The target was a DUF3630 family protein from Janthinobacterium: MFGQPLALGDARITYDSLSPLDLRQSVAALVDDLGEDLLQITCANGDIVDVGWYPAWHAQGRLRVVAVRGQDWEAPVFSAQPEKDPQALLQALRAALASVA

The starting binder was a nanobody: QVQLVESGGGVVQPGRSLRLSCAASGFPVSNTVMGWYRQAPGKQRELVASINSRYGTANYADSVKGRFTISRDNSKNTMYLQMNSLKPEDTAVYYCATEVREGMTPKRYWGQGTQVTVSS

Modelled complex:
């Protein structure tokens, strides 16, 4: 993930349209690719780590990284809005994965 | 197969209302992010309104807040844009759009567009 390992253990990537993006580009250059479904990781127990851009397709949106138990998207067990930067995003992803481990 | 078909455009006087419809097939509207874009002659396409799949919130461009309302009717698998207090600046071709996940990557789909013209 962005040239660095992401330890998944027994979790699997459900979808990934985030890794191909050059996050160093401006939001204006990327905005049509910045949707809700950027990355999802599913744990063996069904818990989810999810990354999306909210509001989708709006230049004023933000990345959101959440960890969700029991499909309770309104009460995630982890939530962060990292900067659009590979290091900040990886840090948030690792924290989200740790929260459901 | 995913299809989006817009309807409801037309020519109206300033201050009037129109309701646009986006009939969807090949996916349920309740499970996808959907949005309305518009493109005026000589301008870039701009997002007007969107509705999130996971959180159910609607978002609007500043230029249309308080005048336009996006909604979905799951029984008809259709998204709507209610456009009130229309202005000449709202004149554009209006497109509905969605992203539907196909395998590892979501795909963007567009309708063909419907013309809205606001003039006296």
């Amino acid at each position: 993930m962005f040239g660095q390992p992401l330890a998944l253990g027994d979790a699997r990537i459900t979808y990934d349209s985030l890794s191909p993006l050059d996050l160093r580009q401006s939001v204006a250059a990327l905005v049509d690719d910045l949707g809700e479904d950027l990355l999802q990781i599913t744990c063996a127990n069904g818990d989810i780590v999810d990354v999306g851009w909210y509001p989708a397709w709006h230049a004023q949106g933000r990345l959101r990284v959440v960890a969700v138990r029991g499909q309770d998207w309104e009460a995630p067990v982890f939530s962060a809005q990292p900067e659009k930067d590979p290091q900040a995003l990886l840090q948030a992803l690792r924290a989200a994965l740790a929260s459901v481990a | 197969q995913v299809q989006l078909v817009e309807s409801g455009g037309g020519v109206v006087q300033p201050g009037r209302s129109l309701r646009l419809s986006c009939a969807a097939s090949g996916f349920p509207v309740s499970n996808t992010v959907m949005g309305w874009y518009r493109q005026a002659p000589g301008k870039q396409r701009e997002l007007v309104a969107s509705i999130n799949s996971r959180y159910g919130t609607a978002n609007y461009a500043d230029s249309v807040k308080g005048r336009f309302t996006i909604s979905r009717d799951n029984s008809k698998n259709t998204m709507y844009l209610q456009m009130n207090s229309l202005k000449p600046e709202d004149t554009a071709v209006y497109y509905c759009a969605t992203e539907v996940r196909e395998g590892m990557t979501p795909k963007r789909y567009w309708g063909q567009g419907t013309q809205v013209t606001v003039s006296s």

The site included the target's acidic Asp32, Glu36, Asp37 and Asp50, a strand carrying Tyr15, and a loop carrying Trp57. Residues are numbered sequentially along each chain, not by an antibody scheme. Every structure and binding outcome described here was computed rather than measured. Each variant was made from, and compared with, the best design so far, called the baseline.

The first variant combined Asn31 to Ser and Val33 to Ala in CDR1. Asn31 had no lasting target contact, while Val33 rested against target Glu36 and Trp57. The predicted effect was that binding got neither stronger nor weaker. Ala33 kept both contacts, suggesting that a smaller side chain sufficed, and Ser31 found no steady partner. Neither mutation was kept.

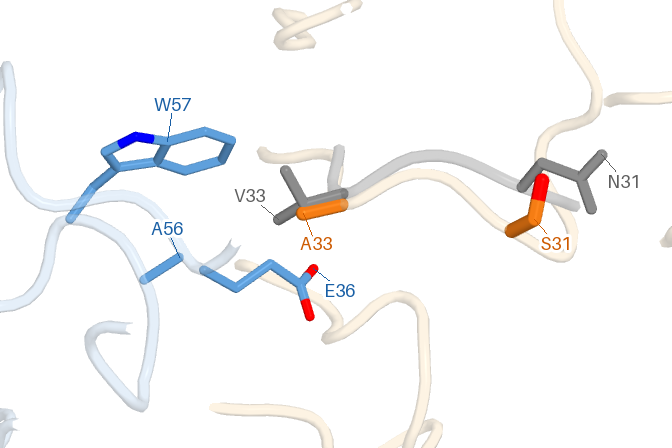
Val33 to Ala and Asn31 to Ser, with old side chains gray, new ones orange, and target Glu36, Ala56 and Trp57 blue. Only one of the repeated predictions is pictured each time, with dashes for its possible hydrogen bonds; the text goes by what most predictions agree on, which may be fewer bonds.

Asn52 to Asp changed a CDR2 residue that only grazed target Glu36, Tyr54, Pro55 and Ala56. Predicted binding went up, and this became the baseline. The contacts did not explain the gain: Asp52 sat near the like charge of target Glu36, and the binder's Arg54 lost its bonds to target Tyr15, Glu36 and Asp37.

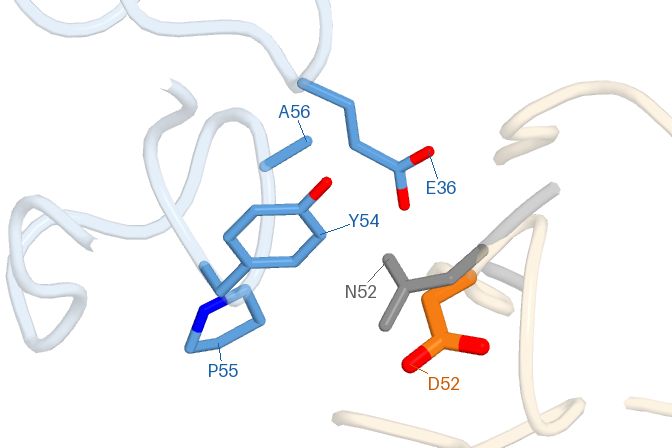
Asn52 to Asp, with target Glu36, Tyr54, Pro55 and Ala56.

Next came Arg54 to Lys in CDR2, where the arginine now lay against target Trp73. With lysine in place, the binder was predicted to outperform the baseline, and the mutation was kept. Lys54 retained that contact, formed salt bridges with target Asp37 and Asp50, and hydrogen-bonded to target Tyr15 and, through its backbone, Glu36. Its compact charged tip probably fitted among these acids better than arginine's broad one.

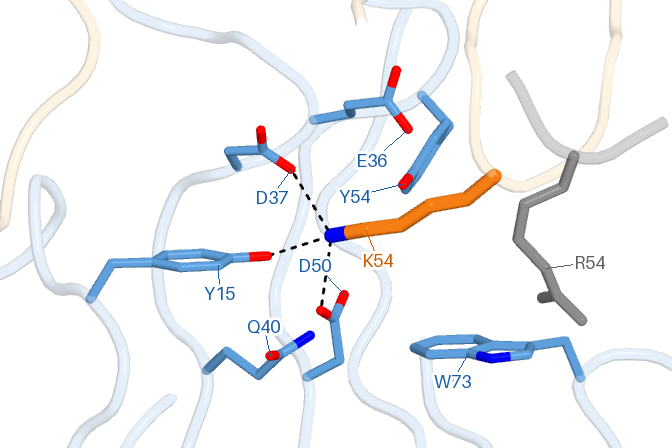
Arg54 to Lys, with target Tyr15, Glu36, Asp37, Asp50 and Trp73.

Asp52 to Lys reversed the charge of a residue that lay near target Glu36 and now touched target Tyr54. The computed verdict was far worse. No reliable bound arrangement emerged, so contacts could not explain why, but a nearby acid evidently did not guarantee that lysine would suit. Asp52 stayed.

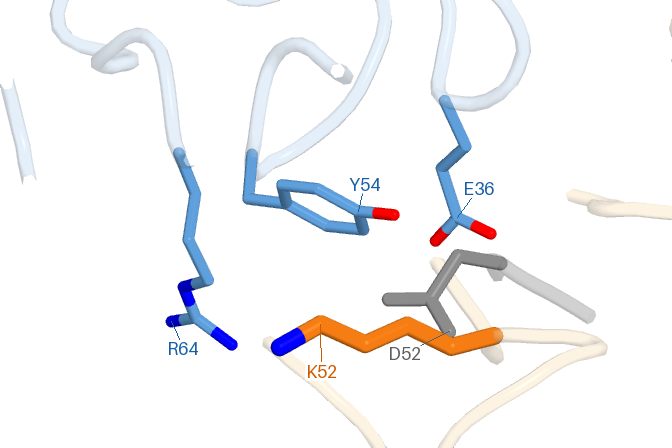
Asp52 to Lys, with target Glu36, Tyr54 and Arg64.

In CDR3, Arg108 to His replaced a residue that hydrogen-bonded to the backbone of target Asp32 and leaned on target Trp57. The target was predicted to be engaged about as well as by the baseline, which stood. Histidine made both contacts too, which probably explained the tie.

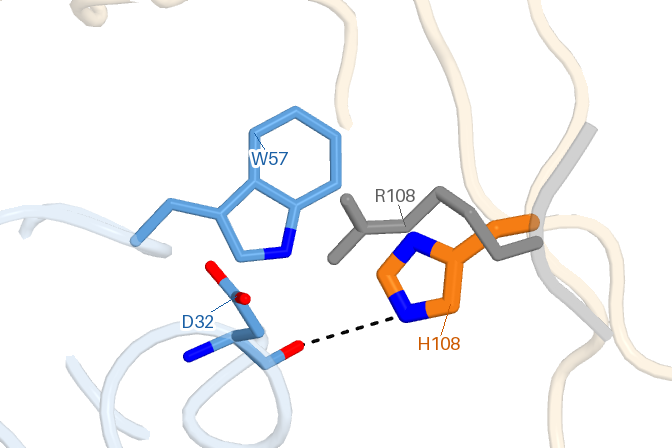
Arg108 to His, with target Asp32 and Trp57.

Pro106 to Val altered a CDR3 residue resting on target Ser17. Following this mutation, modelled binding was enhanced, and Val106 joined the baseline. Its backbone hydrogen-bonded to target Ser17, while the binder's Met104 shifted from target Tyr15 to Ile13. Proline has no backbone NH, so supplying one plausibly let the loop pair better with the target.

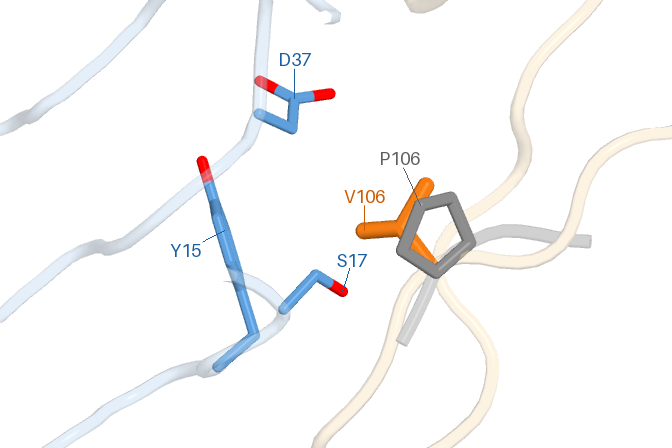
Pro106 to Val, with target Tyr15, Ser17 and Asp37.

Ser53 to Arg enlarged a CDR2 residue whose backbone and side chain both hydrogen-bonded to target Glu36. The expected effect was weaker binding, so serine stayed. Arginine kept the backbone bond and gained a salt bridge with target Asp37, but the side-chain bond vanished, as did the contact between binder Val33 and target Glu36. A close fit around that glutamate apparently mattered more than another charge pair.

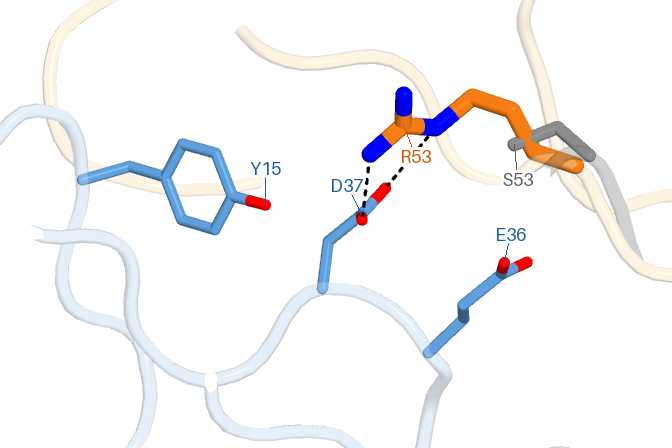
Ser53 to Arg, with target Tyr15, Glu36 and Asp37.

Tyr55 to Leu in CDR2 came with Arg101 to Ile in CDR3. The tyrosine had touched target Tyr54, Arg64 and Trp73, and the arginine target Tyr15. Predicted binding stayed put, as did the baseline. Leu55 kept only target Tyr54, Ile101 still met target Tyr15, and binder Val106 gained contacts nearby. Nonpolar side chains seemed adequate against these aromatic rings.

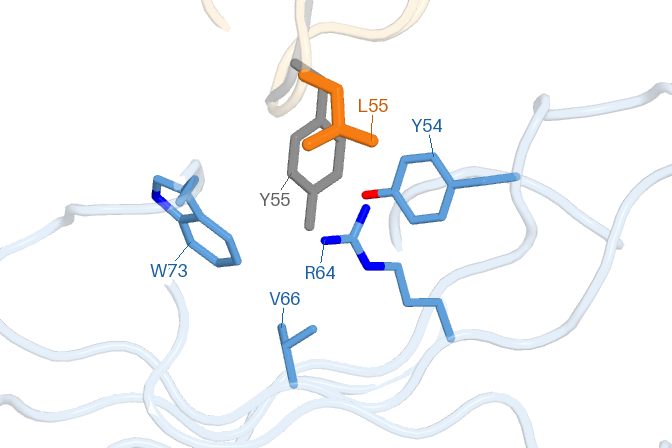
Tyr55 to Leu, with target Tyr54, Arg64, Val66 and Trp73.

Thr98 to Asp put a charge at a CDR3 position that just brushed target Trp57. This binder was predicted to match the baseline and was not kept. Asp98 remained just as peripheral. Its neighbour Glu99 traded a hydrogen bond to target Trp57 for bonds to the backbone of target Glu36 and Asp37, perhaps an even exchange.

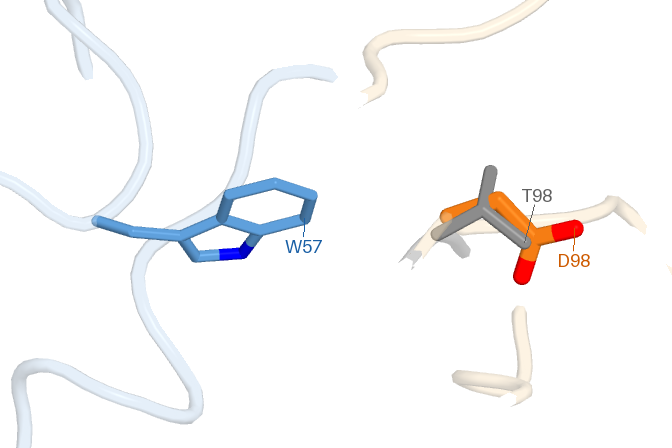
Thr98 to Asp, with target Trp57.

Lys54 to His was paired with Met104 to Trp in CDR3. Lys54 had bridged target Asp37 and Asp50, while Met104 lay on target Ile13 and Thr14 and bonded backbone to backbone with target Asp16. The prediction came out worse, and both were dropped. His54 kept only the contact with target Trp73, whereas Trp104 held target Ile13 and the backbone bond. Losing lysine's salt bridges and hydrogen bonds was the likelier cause, though neither mutation was isolated.

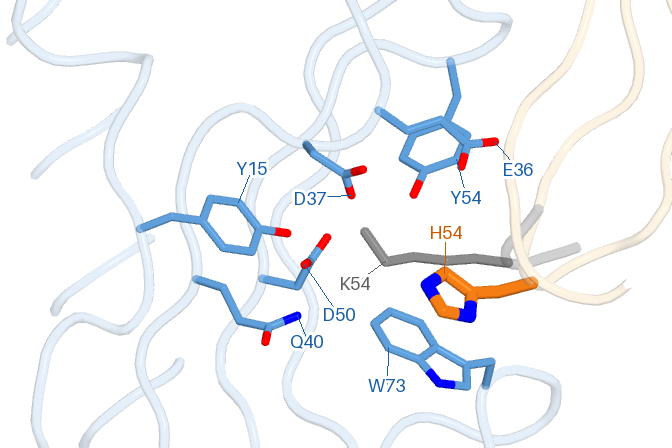
Lys54 to His, with target Tyr15, Glu36, Asp37, Asp50 and Trp73.

Met104 to Tyr, alone, changed the same residue beside target Ile13, Thr14 and Asp16. In the model, the target was engaged about as well as before, and methionine stayed. Tyrosine lost target Ile13 but kept the other contacts, suggesting that backbone pairing mattered more here than side-chain identity.

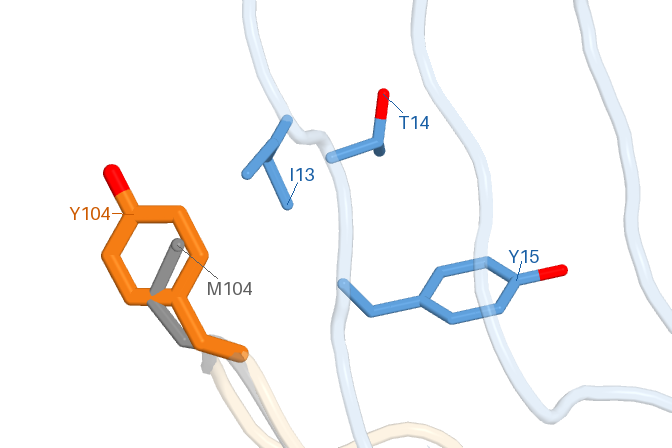
Met104 to Tyr, with target Ile13, Thr14 and Tyr15.

Another variant combined Asp52 to Leu, beside target Glu36 and Tyr54, with Arg108 to Tyr, beside target Asp32 and Trp57. Following these mutations, predicted binding was greatly reduced, and neither was kept. Leu52 rested on target Glu36, and Tyr108 stayed on target Trp57 but bonded to the backbone of target Asp33 and Gly35. Binder Ser50 and Ser53 lost hydrogen bonds to target His58 and Glu36, respectively. CDR2 may have been displaced, by either mutation or both.

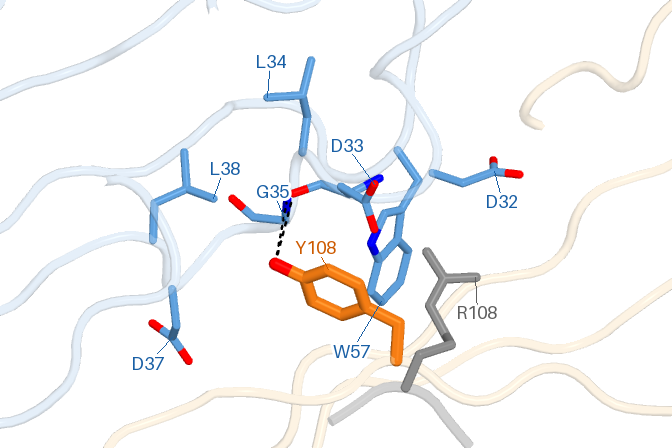
Arg108 to Tyr, with target Asp32, Asp33, Gly35 and Trp57.

Asp52 to Thr and Arg108 to Lys started from those same contacts. The predicted effect was weaker binding, so the baseline stood. Lys108 reproduced arginine's contacts, but Thr52 only skimmed target Glu36, and binder Lys54 lost its backbone bond to that residue. This pointed toward position 52 without proving it responsible.

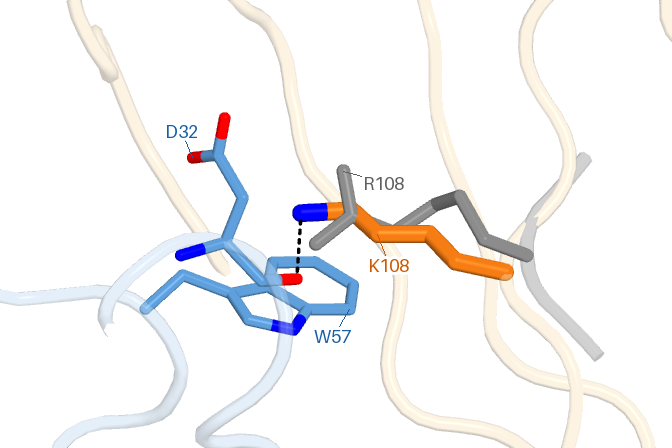
Arg108 to Lys, with target Asp32 and Trp57.

Tyr55 to Leu then appeared alone, removing the ring that met target Tyr54, Arg64 and Trp73. Computed binding held roughly steady, and tyrosine remained. Leucine reached target Tyr54 and Trp73, so the contact with target Arg64 seemed dispensable.

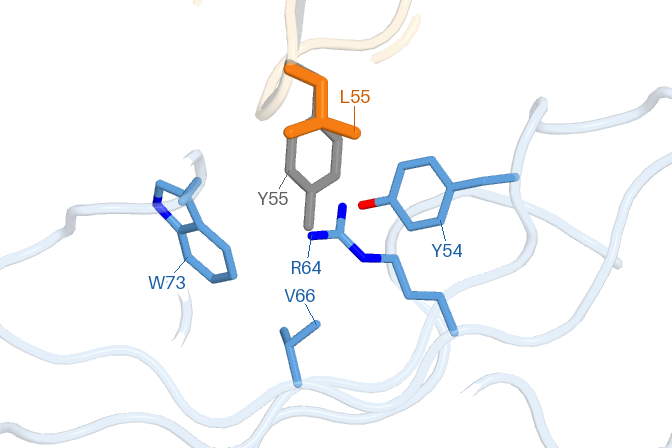
Tyr55 to Leu, with target Tyr54, Arg64, Val66 and Trp73.

In CDR1, Thr32 to Asn changed a residue in glancing contact with target Glu36. The binder was expected to match the baseline and was set aside. Asn32 had no consistent partner, and there had probably been little to lose.

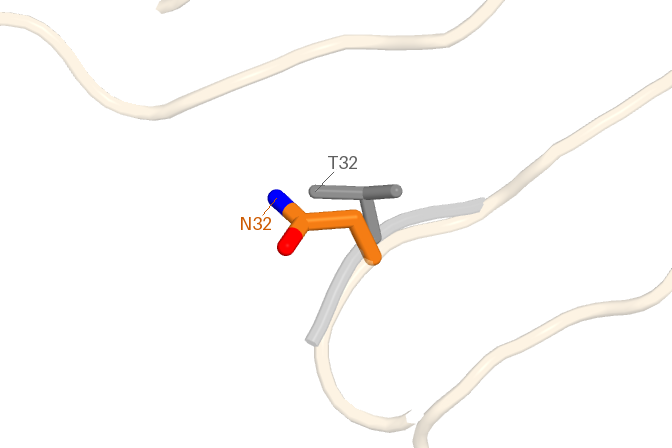
Thr32 to Asn, with no target residue near enough to draw.

Thr105 to Met lengthened a CDR3 residue that lightly touched target Tyr15, Asp16 and Ser17. The computed call was no real difference, leaving the baseline unchanged. Methionine merely brushed target Asp16, Ser17 and Pro20, apparently finding no pocket to fill.

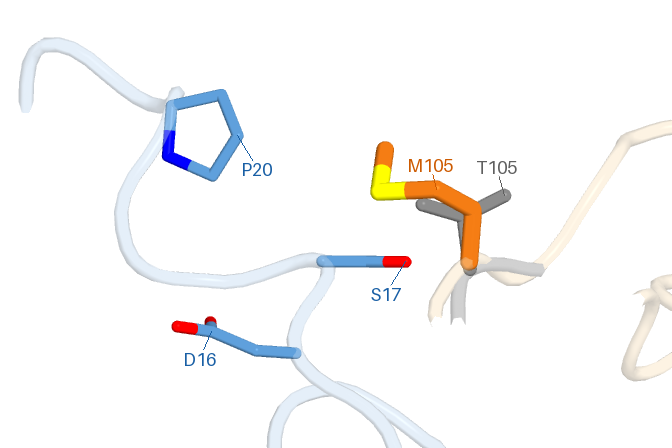
Thr105 to Met, with target Asp16, Ser17 and Pro20.

Val33 to Glu and Glu99 to Leu together moved an acid from CDR3 to CDR1. Val33 had touched target Glu36 and Trp57, and Glu99 had both touched and hydrogen-bonded to that tryptophan. The target was predicted to be engaged better than by the baseline, and both mutations were kept. Glu33 took over the hydrogen bond to target Trp57 and added one to the backbone of target Glu36, despite the negative charges nearby. Leu99 lay against the tryptophan, and binder Arg101 gained a salt bridge with target Asp37. The pair plausibly gave the indole ring a nonpolar neighbour while preserving a partner for its NH.

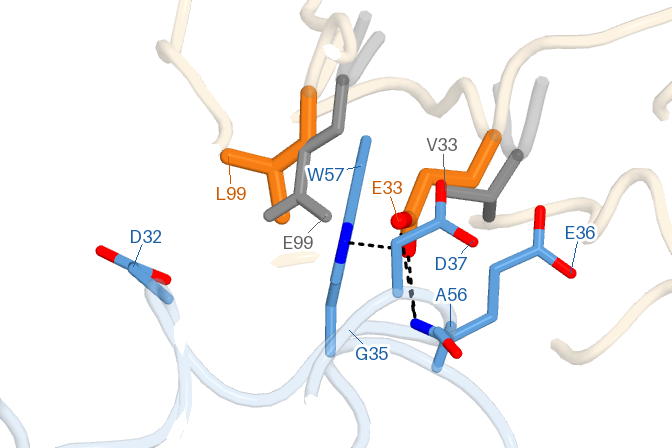
Val33 to Glu and Glu99 to Leu, with target Gly35, Glu36, Asp37 and Trp57.

Lys54 to Pro replaced the residue bonded to target Tyr15, Glu36, Asp37 and Asp50. Following this mutation, predicted binding was sharply reduced, and lysine stayed. The binder could not be placed with confidence. Proline lacks both the charge and the backbone NH of lysine, and may also have distorted CDR2.

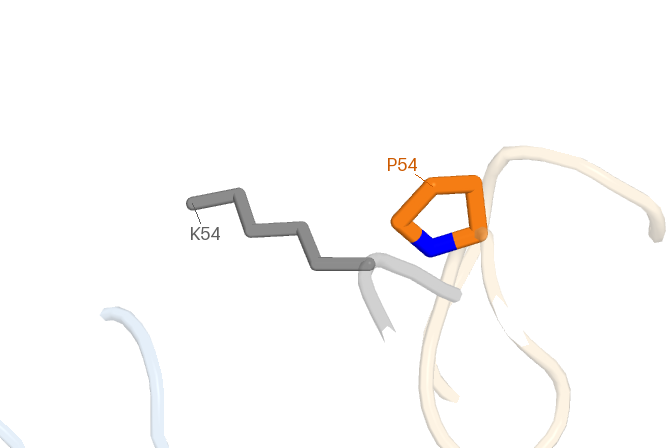
Lys54 to Pro, with the old binder overlaid on the new pose and no target residue near enough to draw.

Leu99 to Glu restored the original acid where leucine lay against target Trp57. The predicted effect was much weaker binding, so leucine stayed. Glu99 touched and hydrogen-bonded to the tryptophan, but binder Ser50 lost its bond to target Ala56, and binder Lys54 loosened its hold on target Glu36. Because Glu99 had been tolerated alongside Val33, the likely trouble was crowding Glu33 and Glu99 together beside an acidic surface. Leu99 therefore mattered when Glu33 was present, though its value alone remained untested.

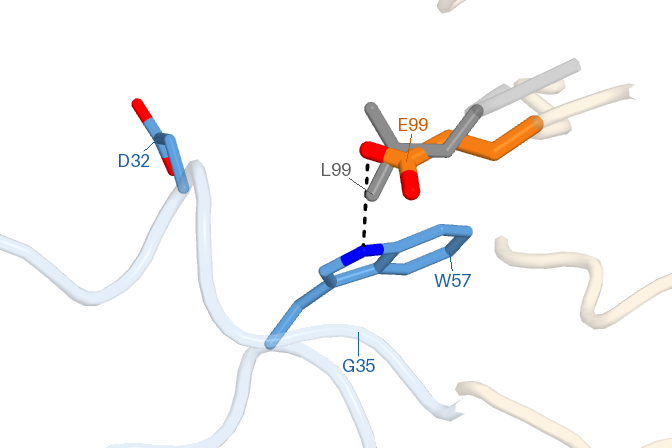
Leu99 to Glu, with target Asp32, Gly35 and Trp57.

The best design carried Val33 to Glu, Asn52 to Asp, Arg54 to Lys, Glu99 to Leu and Pro106 to Val. It was predicted to bind far better than the starting nanobody, with moderate confidence in the modelled interface.

Its sequence was: QVQLVESGGGVVQPGRSLRLSCAASGFPVSNTEMGWYRQAPGKQRELVASIDSKYGTANYADSVKGRFTISRDNSKNTMYLQMNSLKPEDTAVYYCATLVREGMTVKRYWGQGTQVTVSS

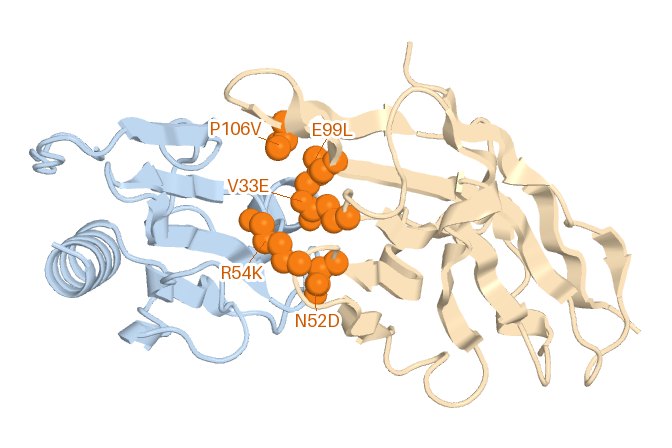
The whole final complex, with the target pale blue, the binder pale orange and side chains that differ from the start as orange spheres.

Overall, the predictions favored a binder that met the target's acidic patch with lysine at position 54, a small hydrogen-bonding serine at 53 and, for reasons the contacts left unclear, aspartate at 52. Around target Trp57, they favored glutamate at binder position 33 paired with nonpolar leucine at 99, alongside the unchanged framework residues Tyr37 and Leu47 and an arginine or histidine at 108. Along target Asp16 and Ser17, they favored backbone hydrogen bonds from binder positions 104 and 106, with valine preferred to proline at 106. Binder positions 31, 32, 55, 98, 101 and 105 tolerated the substitutions tried. The predictions argued against proline at 54, arginine at 53, lysine at 52 and acids at both 33 and 99, and every variant that gave up Asp52 or Lys54 fared worse. Even on this acidic site, they rewarded a well-placed positive charge over simply adding more.